Design review of a minibinder against a bacterial DinB family protein

The target was a bacterial DinB family protein with the sequence: MNNEYLRHTLATINYRFQKSVRNAEDSFGGFSLGKGSRSTNEIIHHMYDVLSATRFFIEREQRKKGTPERLSLTLEIERFIAELKTLDKTLSDKELGIDYSKRLLQGPFSDILTHIGQISMLQRLNDGPIEREDFSSVDIKTGVL

The starting binder had the sequence: FEYRVLFAFMQALRAADINPDDLTEEELEDLLRAFLKERGVKLSDNDIDNIVYYVETNWDSPQ

Folding the sequences together gives this model.
Amino acid sequence: MNNEYLRHTLATINYRFQKSVRNAEDSFGGFSLGKGSRSTNEIIHHMYDVLSATRFFIEREQRKKGTPERLSLTLEIERFIAELKTLDKTLSDKELGIDYSKRLLQGPFSDILTHIGQISMLQRLNDGPIEREDFSSVDIKTGVL
Amino acid sequence: FEYRVLFAFMQALRAADINPDDLTEEELEDLLRAFLKERGVKLSDNDIDNIVYYVETNWDSPQ
């Protein structure tokens, strides 16, 4: 099986992320709590950086140097989702060893899941609370992004 | 795949109490090249660039 556990994790990230940004307007992108904390846009931009760095490292593909462009909330969301889909395709084509897979969970995937939780909290603080759900019972299918 | 090199480098930075956020990209690359030379490891410039990018983005902690 080519990375089924990792790819199911990507599908889980996609489901949780899309719910965390549901109904968000572009003005939410600038929302922050101050004190050095990231705004919503900065969080999603960082999530993209983390995911992109992971993909380029796995693929060993040449990347354009420099910091990725800062985008509106809508475009940051679209870019992150597109990157999830691209990484899923990469993982469908190239098996990783279990030790490498553990590092991806420990590092970038856990980081991204934590940031999704931060976005959900910011939504609530910005008067756009996300409805409660039992995520453990959702029928999440590998490769459906 | 050379992911073991990446994580050994990150562990070496941690052991030396070096925070990549305090370094320019060039300084971080110089440290990586020295790390590789000391261990007799050869990687392409592209691999080095990708490792530097990974370290810069993945050193962060959740906020």

All structures and binding effects described here came from computational predictions, not from laboratory measurements.

Round 1. Mutating binder phenylalanine 1 to proline and asparagine 46 to serine left expected binding about the same, and neither mutation was kept. Position 1, at the N-terminus, had no stable contact with either residue. In helix 3, Ser46 still touched target Gln62 but lacked the hydrogen bond from Asn46 to the backbone of target Arg60, suggesting that this bond was dispensable.

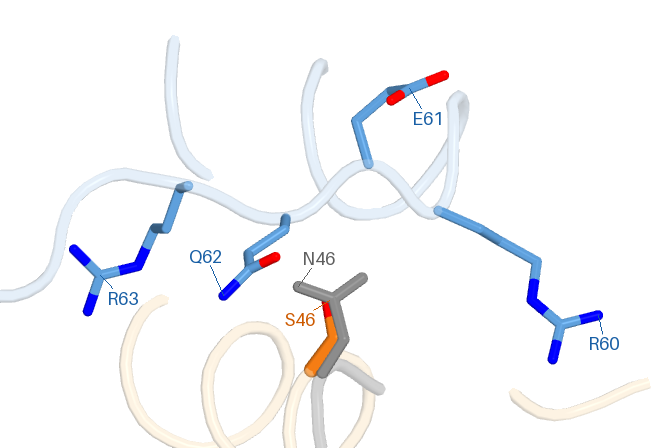
Asparagine 46 to serine, with the old side chain in gray, the new one in orange, and target Arg60, Glu61, Gln62 and Arg63 in blue. These views use one predicted model apiece and draw its polar contacts as dashes; the description keeps to bonds found in a majority of the models.

Round 2. Changing asparagine 50 to aspartate in helix 3 was expected to give a weaker binder, and the mutation was dropped. Asn50 had rested against target Phe56 and Phe57 and hydrogen-bonded to the backbone of target Phe56 and Glu61. The mutant could not be placed reliably on the target. Aspartate's side chain is charged and lacks the amide's hydrogen-bond donor, which probably suited this site poorly.

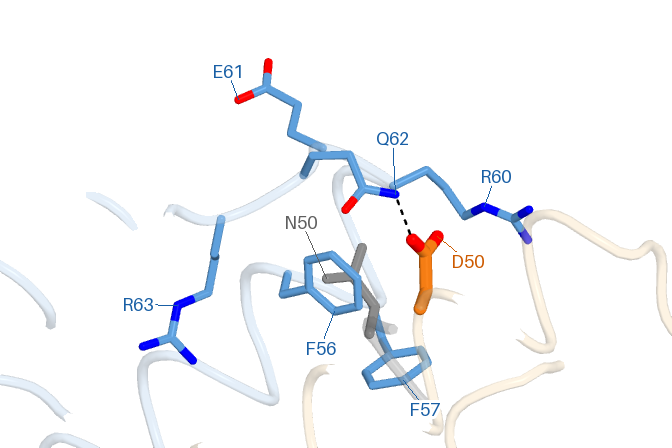
Asparagine 50 to aspartate, with target Phe56, Phe57 and Arg60 through Arg63.

Round 3. With asparagine 46 changed to histidine, the binder was expected to be neither stronger nor weaker, so the parent sequence stayed. Histidine, also a hydrogen-bond donor, reproduced both the bond to the backbone of target Arg60 and the contact with target Gln62.

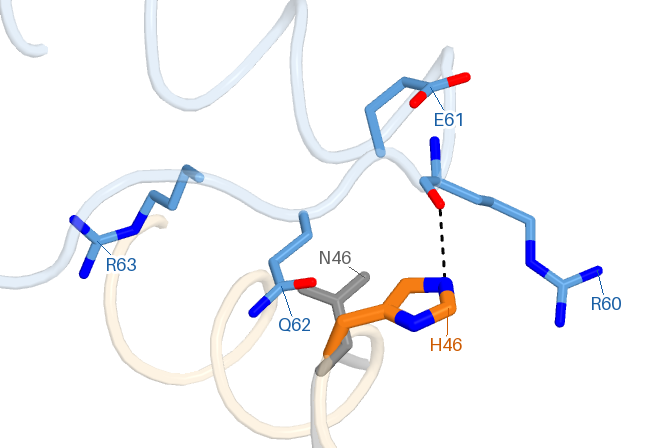
Asparagine 46 to histidine, with target Arg60, Glu61, Gln62 and Arg63.

Round 4. Phenylalanine 1 to isoleucine made no appreciable difference to predicted binding and was not retained. Ile1 leaned on target Arg60, where Phe1 had lacked a settled partner, but this contact at the chain's tip apparently added little.

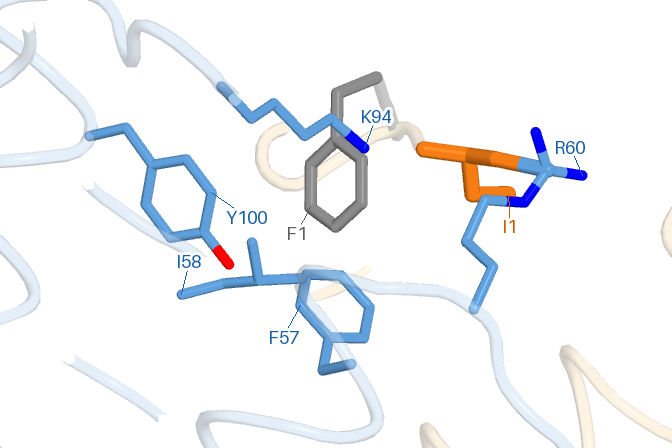
Phenylalanine 1 to isoleucine, with target Phe57, Ile58, Arg60, Lys94 and Tyr100.

Round 5. Aspartate 60 to leucine, in the binder's C-terminal loop, was expected to bind about as well as the parent sequence and was set aside. Asp60 had formed a salt bridge with target Arg38 and both touched and hydrogen-bonded to target His46. Leu60 lay against target Asp111 instead. Meanwhile, binder Tyr53 exchanged packing on target Ser52 for a hydrogen bond to it and reached target Phe56, while binder Phe7 met target Tyr100. These gains may have offset the losses.

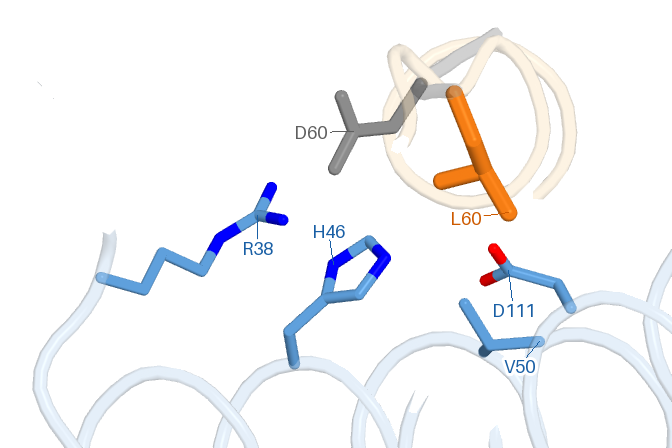
Aspartate 60 to leucine, with target Arg38, His46, Val50 and Asp111.

Round 6. Predicted binding held level when glutamate 29, in helix 2, was mutated to leucine, and the parent sequence stood. Glu29 had only grazed target Lys65, and Leu29 found no lasting partner, consistent with a position at the margin of the interface.

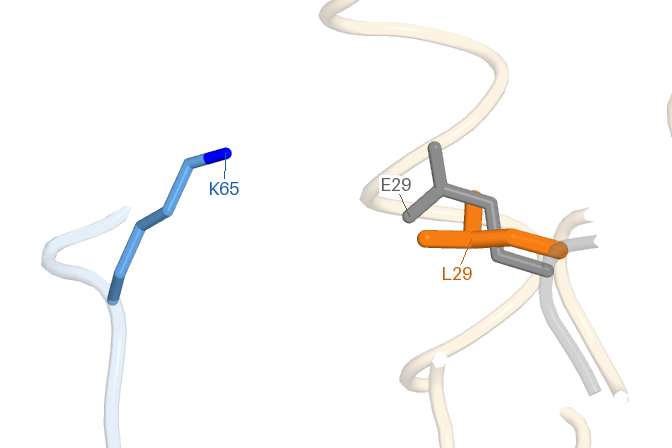
Glutamate 29 to leucine, with target Lys65.

Round 7. Changing phenylalanine 7 to tyrosine in helix 1 was expected to give a stronger binder, and this variant became the parent sequence. Both rings lay against target Arg103. Tyrosine preserves an aromatic face for the arginine and adds a hydroxyl that may suit polar surroundings, but no new hydrogen bond appeared, and the contacts alone did not explain the gain.

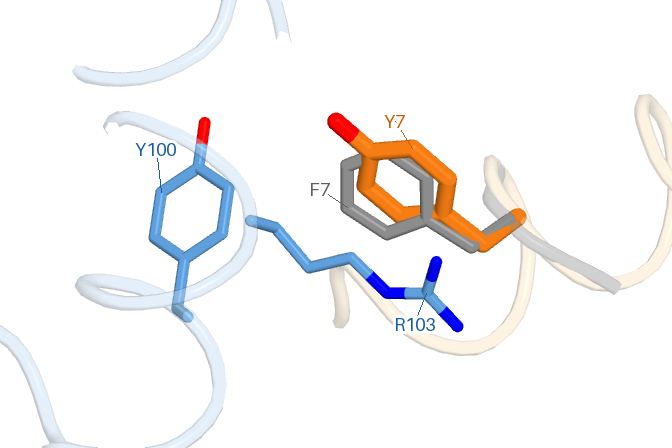
Phenylalanine 7 to tyrosine, with target Tyr100 and Arg103.

Round 8. Threonine 57 to proline, in helix 3, produced a predicted weaker binder and was discarded. Thr57 had touched target Asp49, Val50 and Ala53, whereas Pro57 no longer reached Ala53. Proline also cannot donate the backbone hydrogen bond that a helix uses, so strain in this interface helix was a plausible cause.

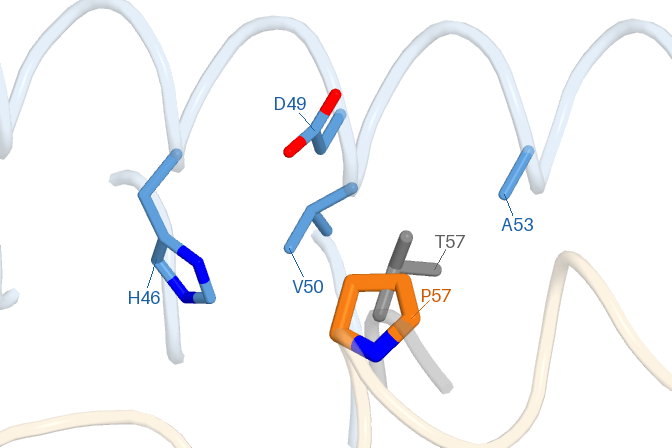
Threonine 57 to proline, with target His46, Asp49, Val50 and Ala53.

Round 9. Binder aspartate 49 to glycine was combined with tyrosine 53 to phenylalanine, both in helix 3. The result was expected to be a weaker binder and was not kept. Gly49 gave up salt bridges to target Arg63 and Lys65. Phe53 stayed against target Ala53 and Arg63 but, lacking a hydroxyl, lost the hydrogen bond to target Asp49, along with the contact to target Ser52. Binder Glu2 replaced Phe1 against target Phe57, and binder Asn46 gained a bond to the backbone of target Gln62. The lost polar contacts or glycine's poor helix propensity could have been responsible, but the two mutations were not separated.

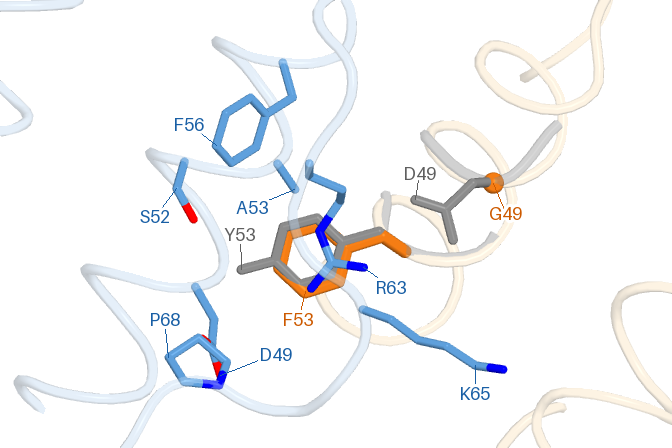
Tyrosine 53 to phenylalanine and aspartate 49 to glycine, with target residues including Asp49, Ser52, Ala53, Arg63 and Lys65.

Round 10. Isoleucine 51 to leucine together with tyrosine 53 to arginine, again in helix 3, weakened expected binding, leaving the parent sequence in place. Leu51 touched target Phe57 as isoleucine had. Arg53 turned the hydrogen bond with target Asp49 into a salt bridge, but left target Ser52 and brought a positive charge close to target Arg63. Binder Tyr54 also lost target Ala53, while binder Asn58 gained target Pro108. Repulsion and the missing ring may have outweighed the salt bridge, though a cost from Leu51 could not be excluded.

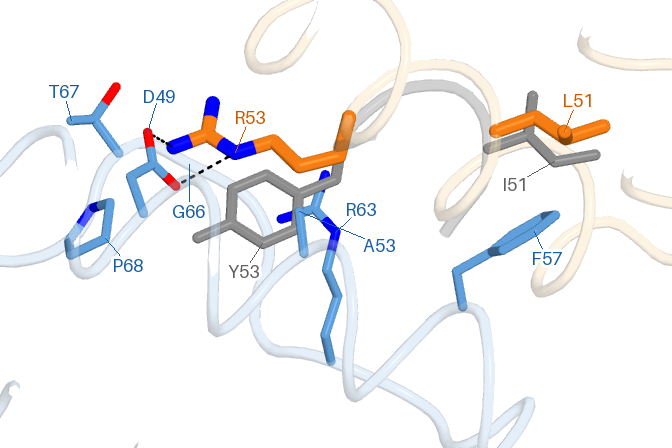
Tyrosine 53 to arginine and isoleucine 51 to leucine, with target residues including Asp49, Ala53, Phe57 and Arg63.

Round 11. Serine 61 to alanine, in the C-terminal loop, was expected to be an equivalent binder and was not carried forward. Neither side chain engaged the target consistently, so removing the hydroxyl presumably cost nothing at the interface.

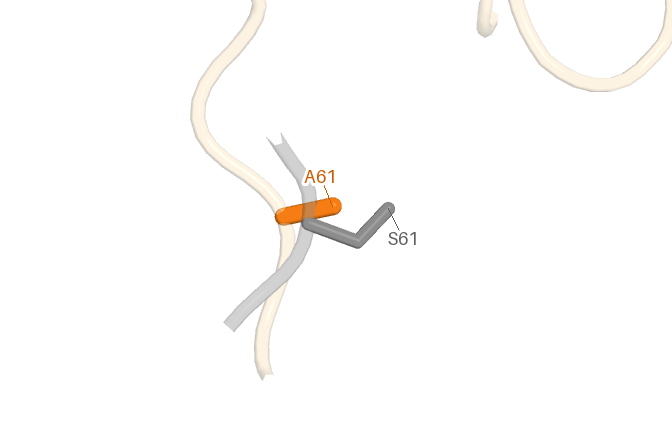
Serine 61 to alanine, with no target residue near enough to be drawn.

Round 12. Asparagine 46 to isoleucine was combined with threonine 57 to alanine, both in helix 3. The pair was expected to make a stronger binder, and both entered the parent sequence. Ile46 gave up the hydrogen bond to the backbone of target Arg60 and lay along target Glu61 as well as Gln62. Ala57 kept target Asp49 but, in this model, lost target Val50 and Ala53. Broader packing at position 46 or alanine's strong helix preference may have helped, though neither mutation was tested alone. Since alanine also lost Ala53, proline's cost in round 8 more likely came from its backbone.

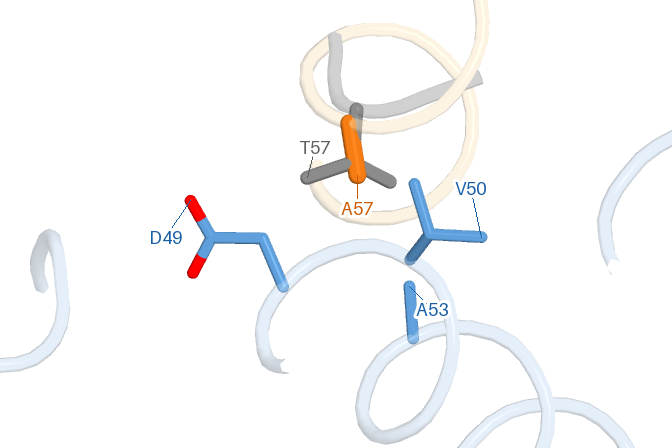
Threonine 57 to alanine, with target Asp49, Val50 and Ala53.

Round 13. After asparagine 50 was mutated to histidine, the prediction was for a weaker binder, so asparagine stayed. His50 preserved the hydrogen bonds to the backbone of target Phe56 and Glu61 and extended its packing from Phe56 to target Phe57, Arg60, Glu61 and Arg63. Binder Pro62 gained target His115, but binder Tyr7 lost target Tyr100 and binder Ile46 lost target Glu61. The larger ring may have crowded a closely fitted site and displaced its neighbors.

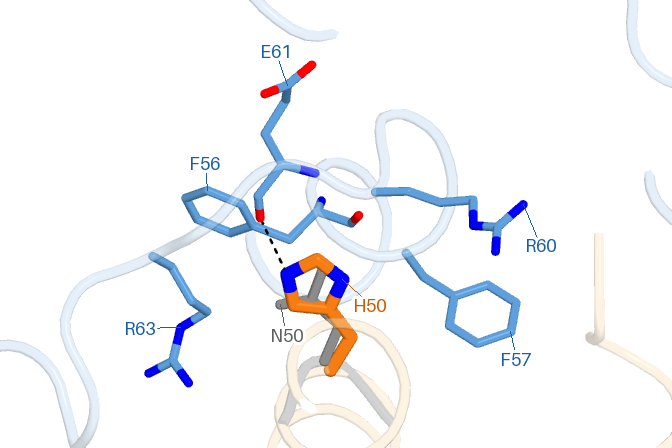
Asparagine 50 to histidine, with target Phe56, Phe57, Arg60, Glu61 and Arg63.

Round 14. Glutamine 63 to arginine, at the binder's C-terminus, was expected to be a stronger binder and became the parent sequence. Gln63 had only brushed target Gly36, Ser37, Arg38, His115 and Gln118. The new arginine settled against target Arg38, and their backbones formed a hydrogen bond. This placed two positive charges close together, but better anchoring of the tail apparently outweighed any repulsion.

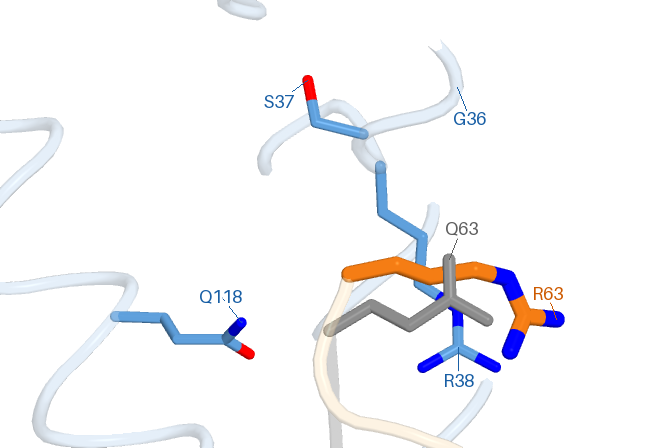
Glutamine 63 to arginine, with target Gly36, Ser37, Arg38 and Gln118.

Round 15. Mutating asparagine 19 to aspartate, in a binder loop, and arginine 63 to glutamine was expected to give a much weaker binder, and both were rejected. Position 19 had no regular target partner before or after. Gln63 lost the hold on target Arg38, and binder Asp60 lost its salt bridge to that residue and its contacts with target His46. Release of the tail was a likely contributor. The drop exceeded the gain in round 14, so Asp19 may also have mattered, although its contacts offered no reason.

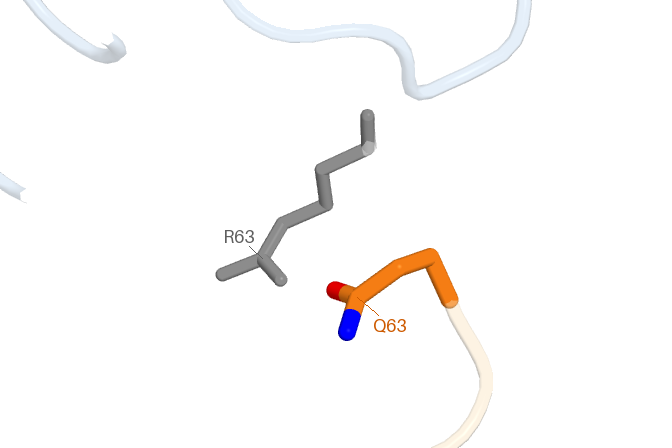
Arginine 63 to glutamine, with the old binder laid onto the new pose and no target residue near enough to be drawn.

Round 16. Tyrosine 54 to phenylalanine in helix 3, paired with arginine 63 to glutamine, yielded a predicted weaker binder that was not adopted. Phe54 kept target Ala53 and Thr54 and added target Pro108. Gln63 still touched target Arg38, but its backbone bonded to target Gln118 instead, and binder Asp60 lost its hydrogen bond to target His46. Given round 14, the altered tail was a plausible cause.

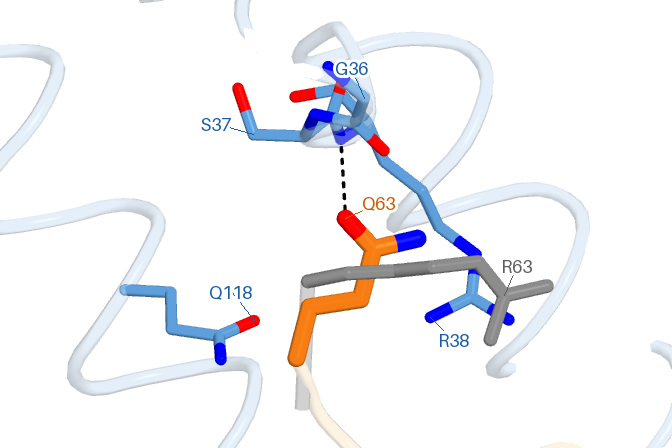
Arginine 63 to glutamine, with target Gly36, Ser37, Arg38 and Gln118.

Round 17. On its own, tyrosine 54 to phenylalanine left expected binding essentially unchanged, and the parent sequence kept tyrosine. Either ring rested on target Ala53 and Thr54, and a new salt bridge from binder Glu25 to target Lys65 brought no evident benefit. The hydroxyl therefore seemed dispensable, pointing to position 63 as the source of the loss in round 16.

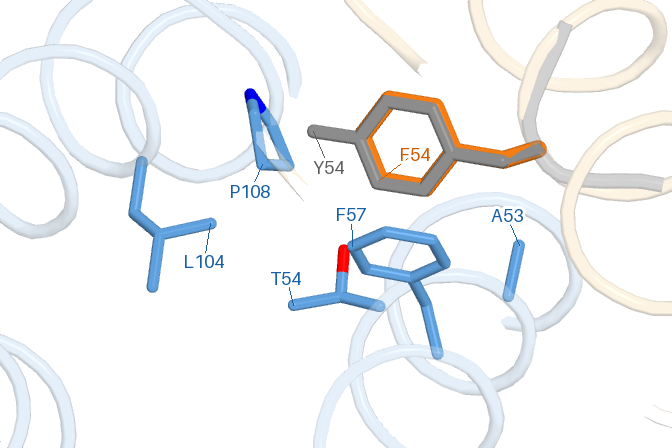
Tyrosine 54 to phenylalanine, with target Ala53, Thr54, Phe57, Leu104 and Pro108.

Round 18. With glutamate 2 changed to leucine in helix 1 and arginine 63 to glutamine, the binder was expected to be far weaker, and neither mutation was kept. Leu2 still touched target Arg60 but could not form glutamate's salt bridge with it. Gln63 left target Arg38 and only skimmed target Gln118. New contacts from binder Leu2 and Tyr54 to target Phe57 apparently could not make up for losses at both ends of the chain, although the share due to Leu2 was not isolated.

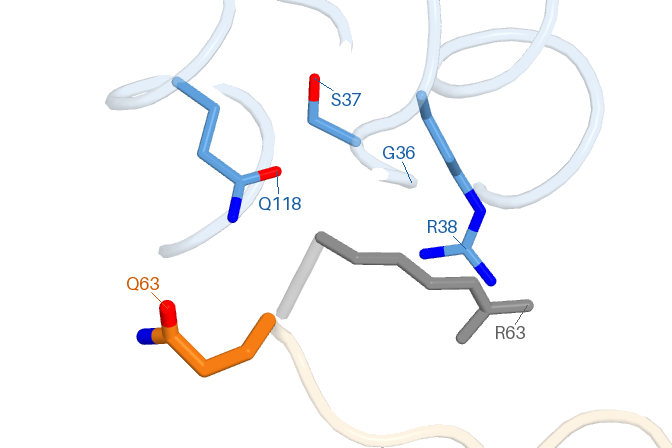
Arginine 63 to glutamine, shown with target Gly36, Ser37, Arg38 and Gln118.

The best design was the parent sequence from round 14, which carried Tyr7, Ile46, Ala57 and Arg63 and was expected to be a much stronger binder than the starting design. Its interface was predicted with confidence, and its sequence was: FEYRVLYAFMQALRAADINPDDLTEEELEDLLRAFLKERGVKLSDIDIDNIVYYVEANWDSPR

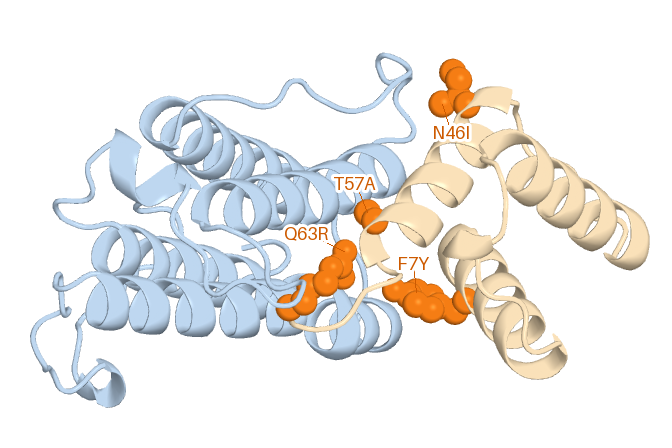
The whole final complex, with the target in pale blue, the binder in pale orange, and side chains that differ from the start as orange spheres.

The predictions favored a binder that laid helix 3 along the target from Asp49 to Arg63. At binder position 50 they preferred asparagine, a compact, neutral amide that bonded to the target backbone. At position 53 they supported tyrosine, which hydrogen-bonded to target Asp49 and Ser52, although its replacements were only tested alongside other mutations. Position 54 accepted either tyrosine or phenylalanine. Nonpolar Ile46 and small Ala57 were favored as a pair, with Ala57 touching target Asp49 and Val50 in the final model.

Around this center, binder Tyr3, Leu6 and Ile51 supplied hydrophobic surface for target Phe57, and tyrosine was preferred to phenylalanine at binder position 7, against target Arg103. Acidic side chains met the target's basic loop, with binder Glu2 and Asp47 pairing with target Arg60 and binder Asp49 with target Arg63. In the tail, the predictions favored arginine at binder position 63 against target Arg38, while binder Asp60 could be exchanged for leucine, at least in the starting design.

The mutations tried at binder positions 1, 29 and 61 made little predicted difference. The predictions argued against negative charge or extra bulk at position 50, proline at 57 and a return to glutamine at 63. Less directly, they also discouraged glycine at 49 and replacing Tyr53 with a side chain lacking its hydroxyl or carrying a positive charge.